A binder for this site on 3-methyl-2-oxobutanoate hydroxymethyltransferase from Bacteroidota faces a chemically mixed surface. Phenylalanine and isoleucine side chains lie among serines, basic residues and exposed backbone groups, so the problem is to cover nonpolar surface without leaving polar atoms stripped of water and unpaired. The binder is an 86-residue minibinder that meets the site mainly through helices 1 and 4 and nearby loops. All structures and outcomes here are computed, from a structure prediction model and its interface score, and none is confirmed by experiment.

Target sequence: MKYLPIVLAFFLITSSKAQSKTESNSNLEVKQVIERFFEGFHKQDTTILKSVIYKQLQLQTINKDNNGIVQLSTTKYSNFLKSIISIPEFQEFNEKILNYTIKIDGNMANVWTDYEFWFNGQLSHCGVNSFQLIKTSDGWKIFYIVDTRRQNGCND

Starting binder sequence: SKEKREKMLELIKEAFTEYPLLYFRGELTEEILENILNKFYKIYENNKEFFTEEDVEKLKAAAEEGEDPLDWLLLVMKVFKERFFN

Modelled complex:
Amino acid sequence: MKYLPIVLAFFLITSSKAQSKTESNSNLEVKQVIERFFEGFHKQDTTILKSVIYKQLQLQTINKDNNGIVQLSTTKYSNFLKSIISIPEFQEFNEKILNYTIKIDGNMANVWTDYEFWFNGQLSHCGVNSFQLIKTSDGWKIFYIVDTRRQNGCND
Amino acid sequence: SKEKREKMLELIKEAFTEYPLLYFRGELTEEILENILNKFYKIYENNKEFFTEEDVEKLKAAAEEGEDPLDWLLLVMKVFKERFFN
């Protein structure tokens, strides 16, 4: 079977390169969805926000209470949307994304982002967002976010 | 009257600032929510002449329609934002 080893090696080489390029394109698509989410967040535009969310967003925060006990809290999707549009124009807020780490497995993606949250020109807190996404016929959509928040140990 | 309106707007801005800062820091407790709600209702009670009948009906409805203290506060903040800001 002198042709089988050559054909197999050729398929492995081409498959590896095609998979690498496909992964780069998928990473860019997923990153663009996160960037679109923050565009909607910063513009306080629920149409943009909904365009990148799968049906309803599950949104949670891991933080310590006043006694130092770690808690998991859940924000209702409707309250998240209402909270964003409630901020009047005279208040400036900006979630600055410091980096993106993207992992993709088929139709699932996770995006890990280090962030700083700036409010009226001052650093309020920092943390990490963990986004979970699903690939649909209309593109990648966010269905879950959990974040951490801390006021100490932020970047300079 | 102009001076009174300006003082009311300063109180409203202060109340609006307190909510997002505490919310984004994860420091918003039910007690704090109630305190902020009370600030908004006190501002209304002391400044009724700057609110329409529609505004008043919306404020009354917010207390009944709010599913929890956060939802209630957000409904109240919407009334104030629509009346006095964008």

Each round mutates the running best, initially the starting binder, and is judged against it.

## Round 1: positions 23 and 25

In helix 1, Tyr23 goes to His and Arg25 to Asp. Tyr23 rests on target Ser83 and hydrogen-bonds through its backbone to target Arg149, while Arg25 engages target Asn63, Ser124 and Gln151. The variant is a far poorer predicted binder. The model cannot place it reliably, so the loss cannot be traced to particular contacts or to either mutation.

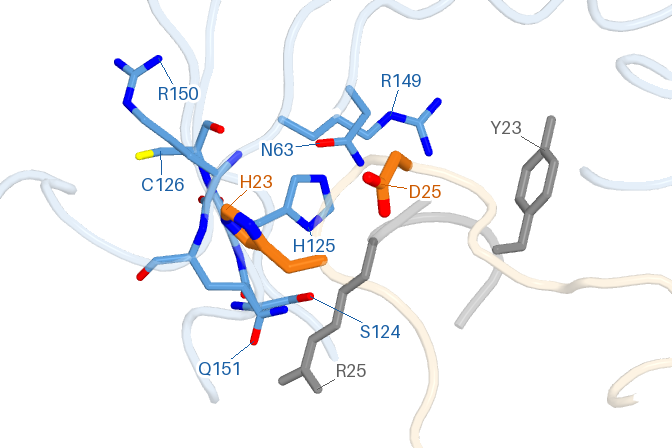
Tyr23 to His and Arg25 to Asp are overlaid on the earlier pose, with old side chains gray, new ones orange and target residues, including Asn63, Ser124, Arg149 and Gln151, blue. Here and below, any dashes link polar atoms that lie close in one sampled model; a bond that most other predictions lack is treated as absent in the text.

## Round 2: position 70

Leu70, which lies against target Asn79 from helix 4, goes to Glu. The mutation is predicted to be harmless but brings no gain and is not kept. Glutamate still touches Asn79, suggesting that this polar neighbor does not require a hydrophobic partner.

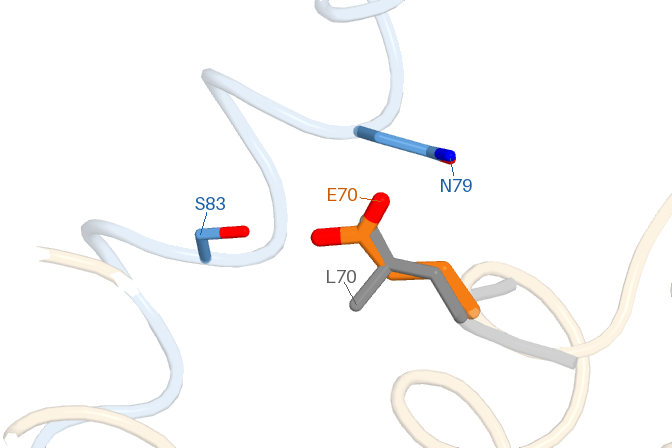
Leu70 to Glu is shown beside target Asn79 and Ser83.

## Round 3: positions 23 and 67

Tyr23, the partner of target Ser83 and Arg149, goes to Asp, as does Glu67, a loop residue salt-bridged to target Lys76. By the model, this variant is far less likely to bind, and no dependable pose emerges. Tyr23 is replaced both here and in round 1, which hints that its ring matters, although neither round isolates it.

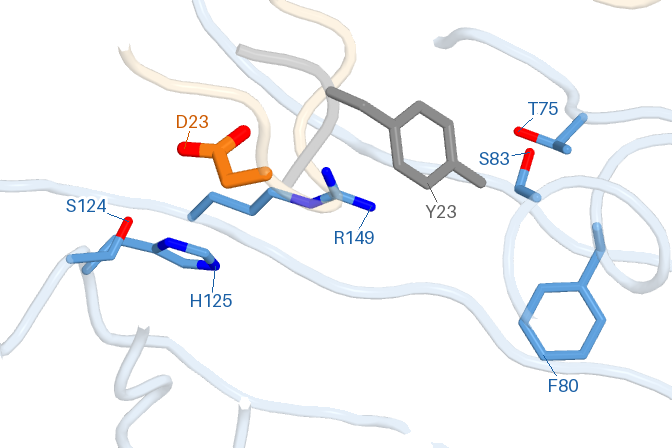
Tyr23 to Asp is overlaid on the earlier pose near target Phe80, Ser83 and Arg149.

## Round 4: positions 25 and 85

Arg25 goes to Thr and Phe85 to Val. The arginine contacts target Asn63, Ser124 and Gln151, and the phenylalanine, near the binder's C terminus, covers target Pro88 and Phe90. Together the mutations are computed to be unfavorable. Thr25 only grazes the target, Val85 reaches Phe90 alone, and binder Glu27 loses its hydrogen bond to Gln151. Shortening either side chain could account for the result.

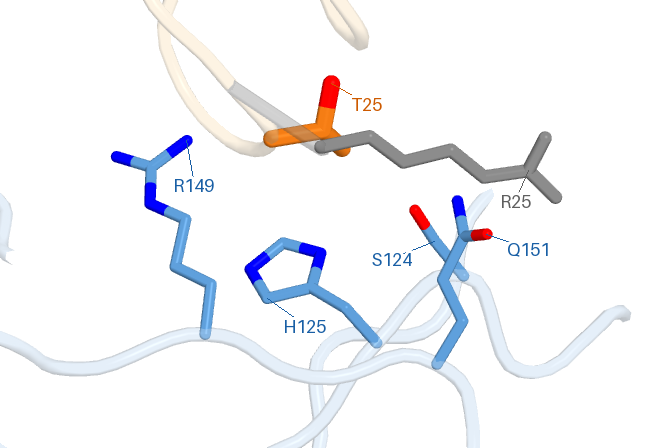
Arg25 to Thr is shown with target Ser124, His125, Arg149 and Gln151.

## Round 5: position 21

Leu21, which leans on target Phe119 from helix 1, goes to Lys. The variant is inferior by the score, so the starting binder remains the running best. Lysine hardly reaches Phe119, although binder Phe24 gains contact with target Phe93. A flexible, charged side chain probably covers the Phe119 ring less well than a branched hydrocarbon.

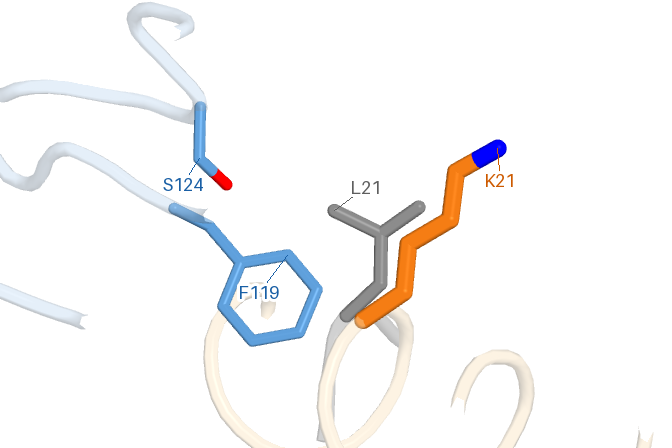
Leu21 to Lys is shown near target Phe119 and Ser124.

## Round 6: position 20

Pro20 in helix 1, which touches target Ile87 and Phe119, goes to Phe. The result is a far better predicted binder and becomes the running best. Phe20 retains both partners and extends to target Ser86, Pro88 and Gln91, while binder Phe16 picks up target Phe90 and Gln91. The larger ring plausibly fills nonpolar space that proline leaves open, and restoring a backbone NH may also suit the helix.

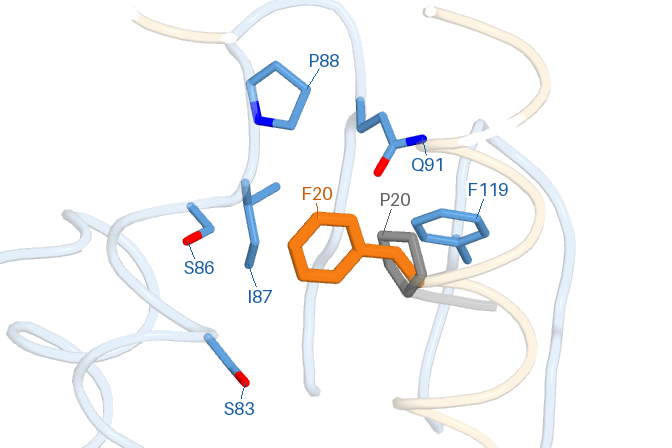
Pro20 to Phe is shown among target Ser86, Ile87, Pro88, Gln91 and Phe119.

## Round 7: positions 16 and 74

Phe16 goes to Met and Leu74 to Glu. Phe16 meets target Pro88, Phe90 and Gln91, and Leu74 in helix 4 sits against target Asn79, Lys82 and Ser83. The pair is predicted to be harmful. Met16 keeps only Phe90, Glu74 trades its packing for a hydrogen bond to Ser83, and binder Tyr19, Phe20 and Leu70 also lose contacts. Reduced packing at either mutated position is a likely cause.

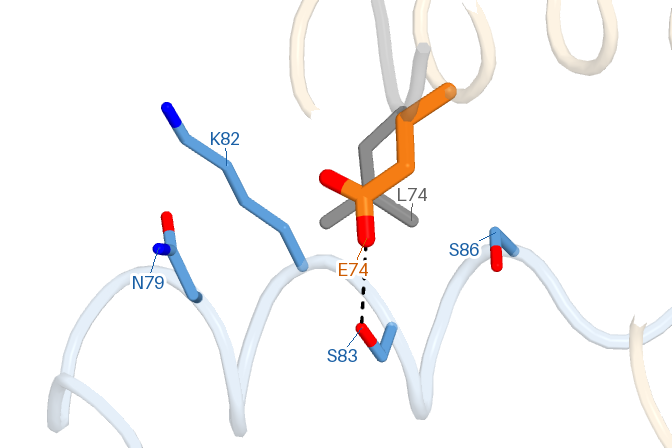
Leu74 to Glu is shown against target Asn79, Lys82, Ser83 and Ser86.

## Round 8: position 78

Lys78 in helix 4, which has no persistent target contact, goes to Ile. This mutation is computed to be favorable and is carried forward. Ile78 nestles against target Lys82, Ile85 and Ser86, and binder Leu75, Lys81 and Phe85 gain contacts, although Phe16 and Phe24 lose some. Added nonpolar packing and the removal of a positive charge near target Lys82 may both help helix 4 settle.

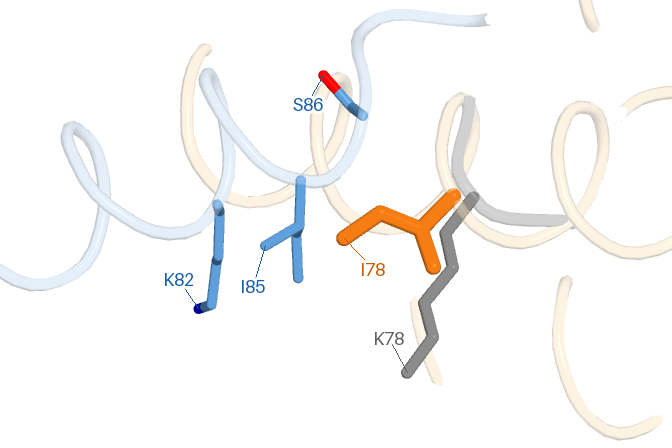
Lys78 to Ile is shown with target Lys82, Ile85 and Ser86.

## Round 9: positions 71 and 74

Asp71 and Leu74 both go to Gln. Asp71 forms a salt bridge with target Lys82, and Leu74 lies across target Asn79, Lys82 and Ser83. The model rates the variant less likely to bind. The glutamines hydrogen-bond to Asn79, and Gln74 also to Ser83, but the salt bridge disappears along with contacts from binder Tyr19, Leu70 and Lys81. As in round 7, new hydrogen bonds apparently fail to repay what is lost, though Leu74 is again not tested alone.

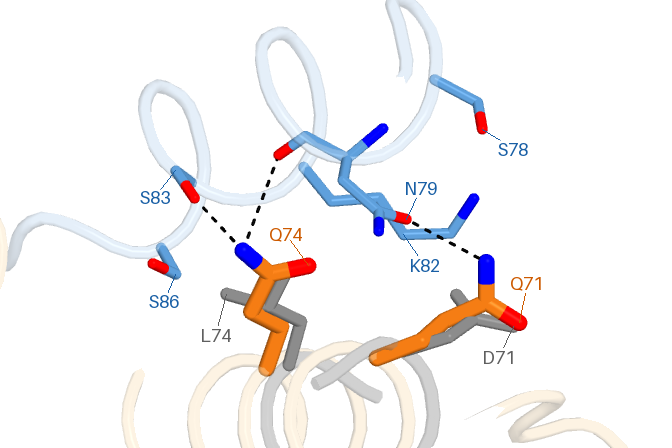
Leu74 to Gln and Asp71 to Gln are shown near target Asn79, Lys82 and Ser83.

## Round 10: positions 66 and 71

Gly66, a loop residue with no lasting target contact, goes to Ala, and Asp71, paired with target Lys82, goes to Glu. Superior by the score, this variant becomes the running best. Glu71 bridges to both Lys76 and Lys82 of the target, and binder Asp68 gains a hydrogen bond to target Asn79 as binder Tyr19 loses its bond to target Ser83. The longer acid's reach is a plausible explanation, but Ala66, still without a target partner, could contribute by stiffening the loop.

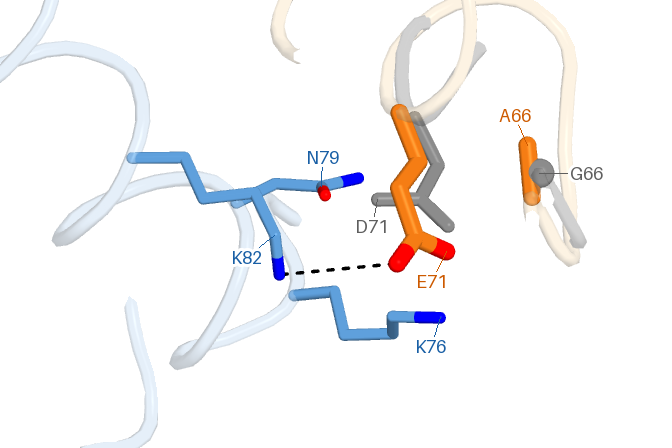
Asp71 to Glu and Gly66 to Ala are shown with target Lys76, Asn79 and Lys82.

## Round 11: position 21

Leu21, still against target Phe119, goes to Val. Predicted binding is essentially unchanged, and leucine stays. Valine maintains the contact that lysine nearly loses in round 5, so nonpolar character seems to matter more here than exact size.

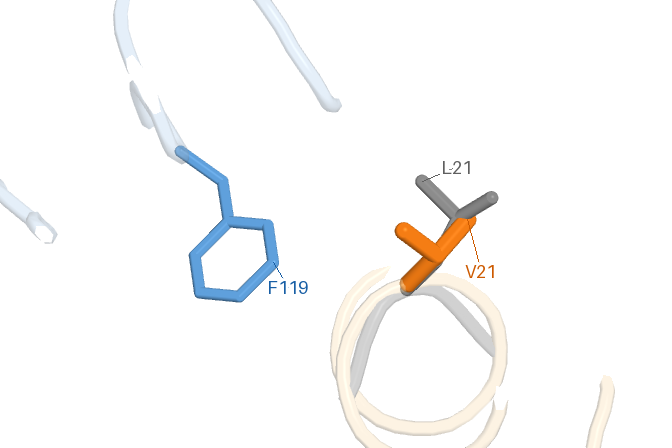
Leu21 to Val is shown beside target Phe119.

## Round 12: positions 24 and 81

Phe24 goes to Met and Lys81 to His. Phe24 presses on target Phe117 and Phe119 while its backbone bonds to target His125 and Arg149. Lys81 hydrogen-bonds to the backbone of target Ile85 and Ile87 and runs along target Ser86 to Pro88. The combination is computed to be strongly unfavorable. Met24 keeps Phe117 and the backbone bonds but loses Phe119, and His81 touches Ser86 and Pro88 without lysine's hydrogen bonds. A weakened aromatic cluster, the missing amine or both may be responsible.

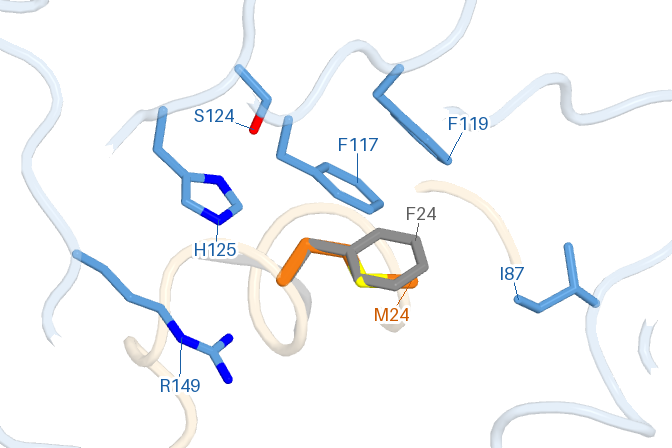
Phe24 to Met is shown among target Ile87, Phe117, Phe119, His125 and Arg149.

## Round 13: position 86

The binder's terminal Asn86, which touches target Glu89 and pairs with it backbone to backbone, goes to Glu. The change is computed to be neutral and is not adopted. Glu86 still hydrogen-bonds to Glu89 through its own backbone, which may explain why the side chain matters little.

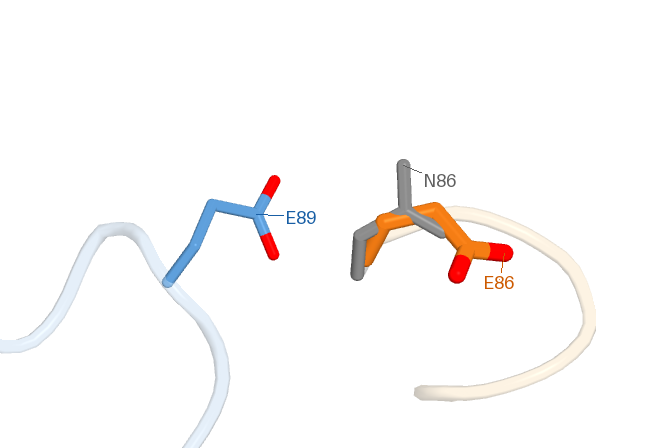
Asn86 to Glu is shown next to target Glu89.

## Round 14: position 13

Lys13 in helix 1, which lies on target Phe90, goes to Arg. The two designs are about equally likely to bind, by the model, and lysine is retained. Arginine makes the same contact, presumably because either long basic side chain can rest along the ring.

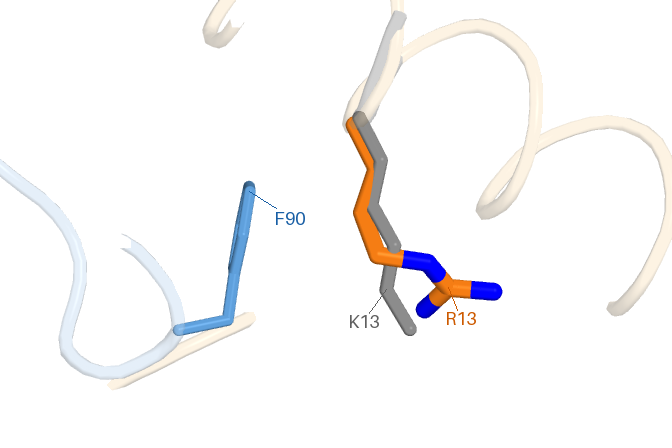
Lys13 to Arg is shown with target Phe90.

## Round 15: positions 19 and 41

Tyr19, which now only brushes target Ser83, goes to Phe, and Tyr41 in helix 2, with no regular target contact, goes to Leu. The pair is predicted to be helpful, and both mutations are carried forward. Neither new residue engages the target steadily, so direct contacts do not explain the gain. Binder Tyr23 gains a hydrogen bond to target Ser83, Phe24 regains target Ile87, and Arg25 bonds to the backbone of target Ser124. Either mutation may subtly reseat helix 1.

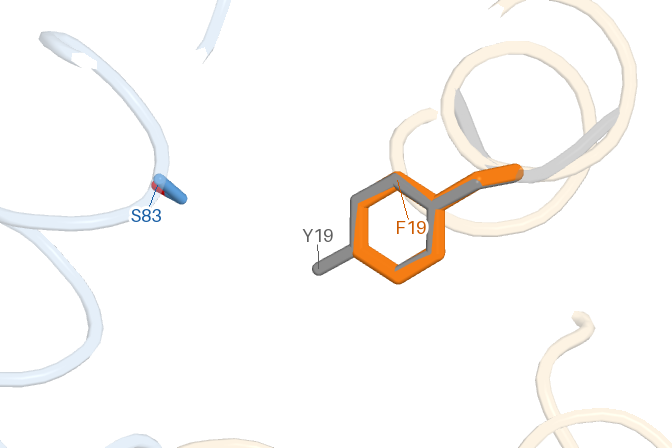
Tyr19 to Phe is shown near target Ser83.

## Round 16: position 25

Arg25, hydrogen-bonded to target Asn63, Ser124 and Gln151, goes to Thr, this time alone. The variant is comparable by the score, and arginine stays. Thr25 keeps the backbone bond to Asn63 and touches Gln151, so arginine's side-chain bonds appear dispensable. This points to Phe85 to Val as the cost in round 4, although the surrounding binder has since changed.

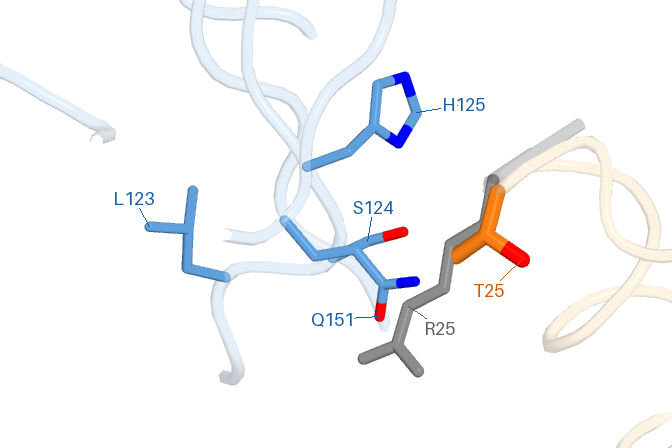
Arg25 to Thr is shown beside target Leu123, Ser124, His125 and Gln151.

## Round 17: position 46

Asn46 in helix 2, which has no stable contact with the target, goes to Glu. The mutation is predicted to be harmless and is not kept. Glutamate likewise stays clear of the target, consistent with a position outside the interface.

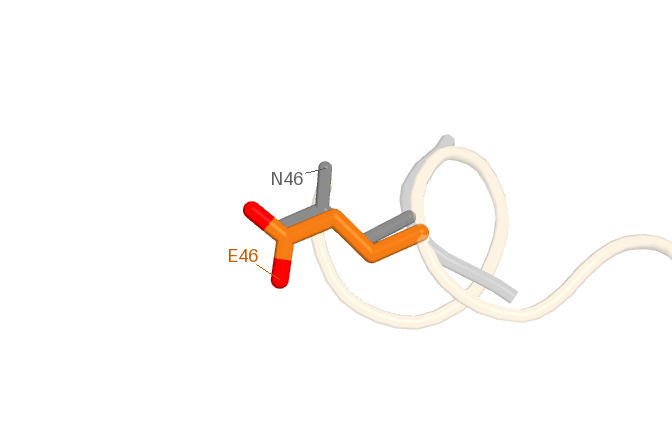
Asn46 to Glu is shown with no target residue near enough to draw.

## Round 18: position 16

Phe16, which covers target Pro88 and Phe90, goes to Tyr. The variant is neither a better nor a poorer predicted binder, and the running best stands. Tyr16 keeps both contacts, suggesting that the ring does the work and the hydroxyl is simply tolerated.

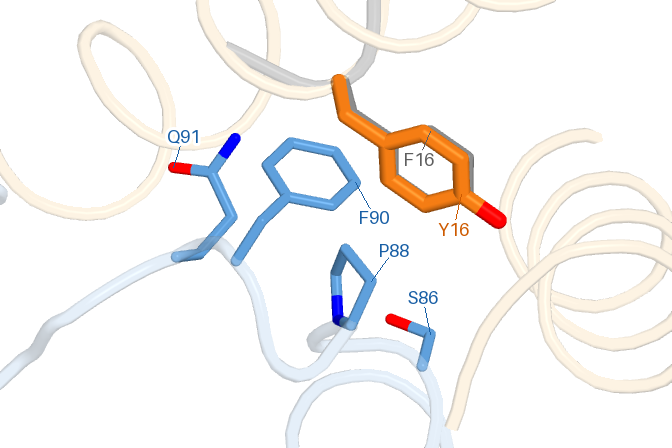
Phe16 to Tyr is shown with target Ser86, Pro88, Phe90 and Gln91.

## The resulting design

The overall best is the design from round 15, a far better predicted binder than the start, with a confidently modelled interface. It carries Tyr19 to Phe, Pro20 to Phe, Tyr41 to Leu, Gly66 to Ala, Asp71 to Glu and Lys78 to Ile.

Final binder sequence: SKEKREKMLELIKEAFTEFFLLYFRGELTEEILENILNKFLKIYENNKEFFTEEDVEKLKAAAEEAEDPLEWLLLVMIVFKERFFN

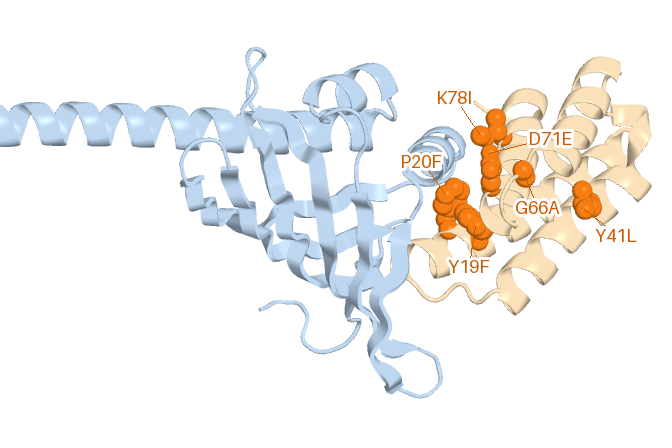
The whole final complex is shown with the target pale blue, the binder pale orange and side chains that differ from the start as orange spheres.

On helix 1, the predictions favor a nonpolar, aromatic face against target Ile87, Phe117 and Phe119. Binder Phe20 has the clearest support, accompanied by Phe24 and by Leu or Val at position 21. Target Pro88 and Phe90 take Phe or Tyr at binder position 16 and probably prefer a ring at 85. Binder positions 23 to 25 supply backbone hydrogen bonds, with Tyr23 also meeting target Ser83.

On helix 4, the predictions favor aliphatic side chains against the target helix, namely Ile78 and probably Leu74. The preferred design also sets binder Glu67, Asp68 and Glu71 opposite the basic patch of target Lys76 and Lys82, and offers binder Lys81 to the backbone of target Ile85 and Ile87. Binder positions 13, 46, 70 and 86 tolerate the substitutions tried, and position 25 accepts Thr in the best design.

The predictions argue against lysine at binder positions 21 and 78. They also discourage polar replacements for Leu74, loss of the charge at 71, and replacement of Tyr23, Phe24 or Lys81, although each of these cautions rests on paired mutations.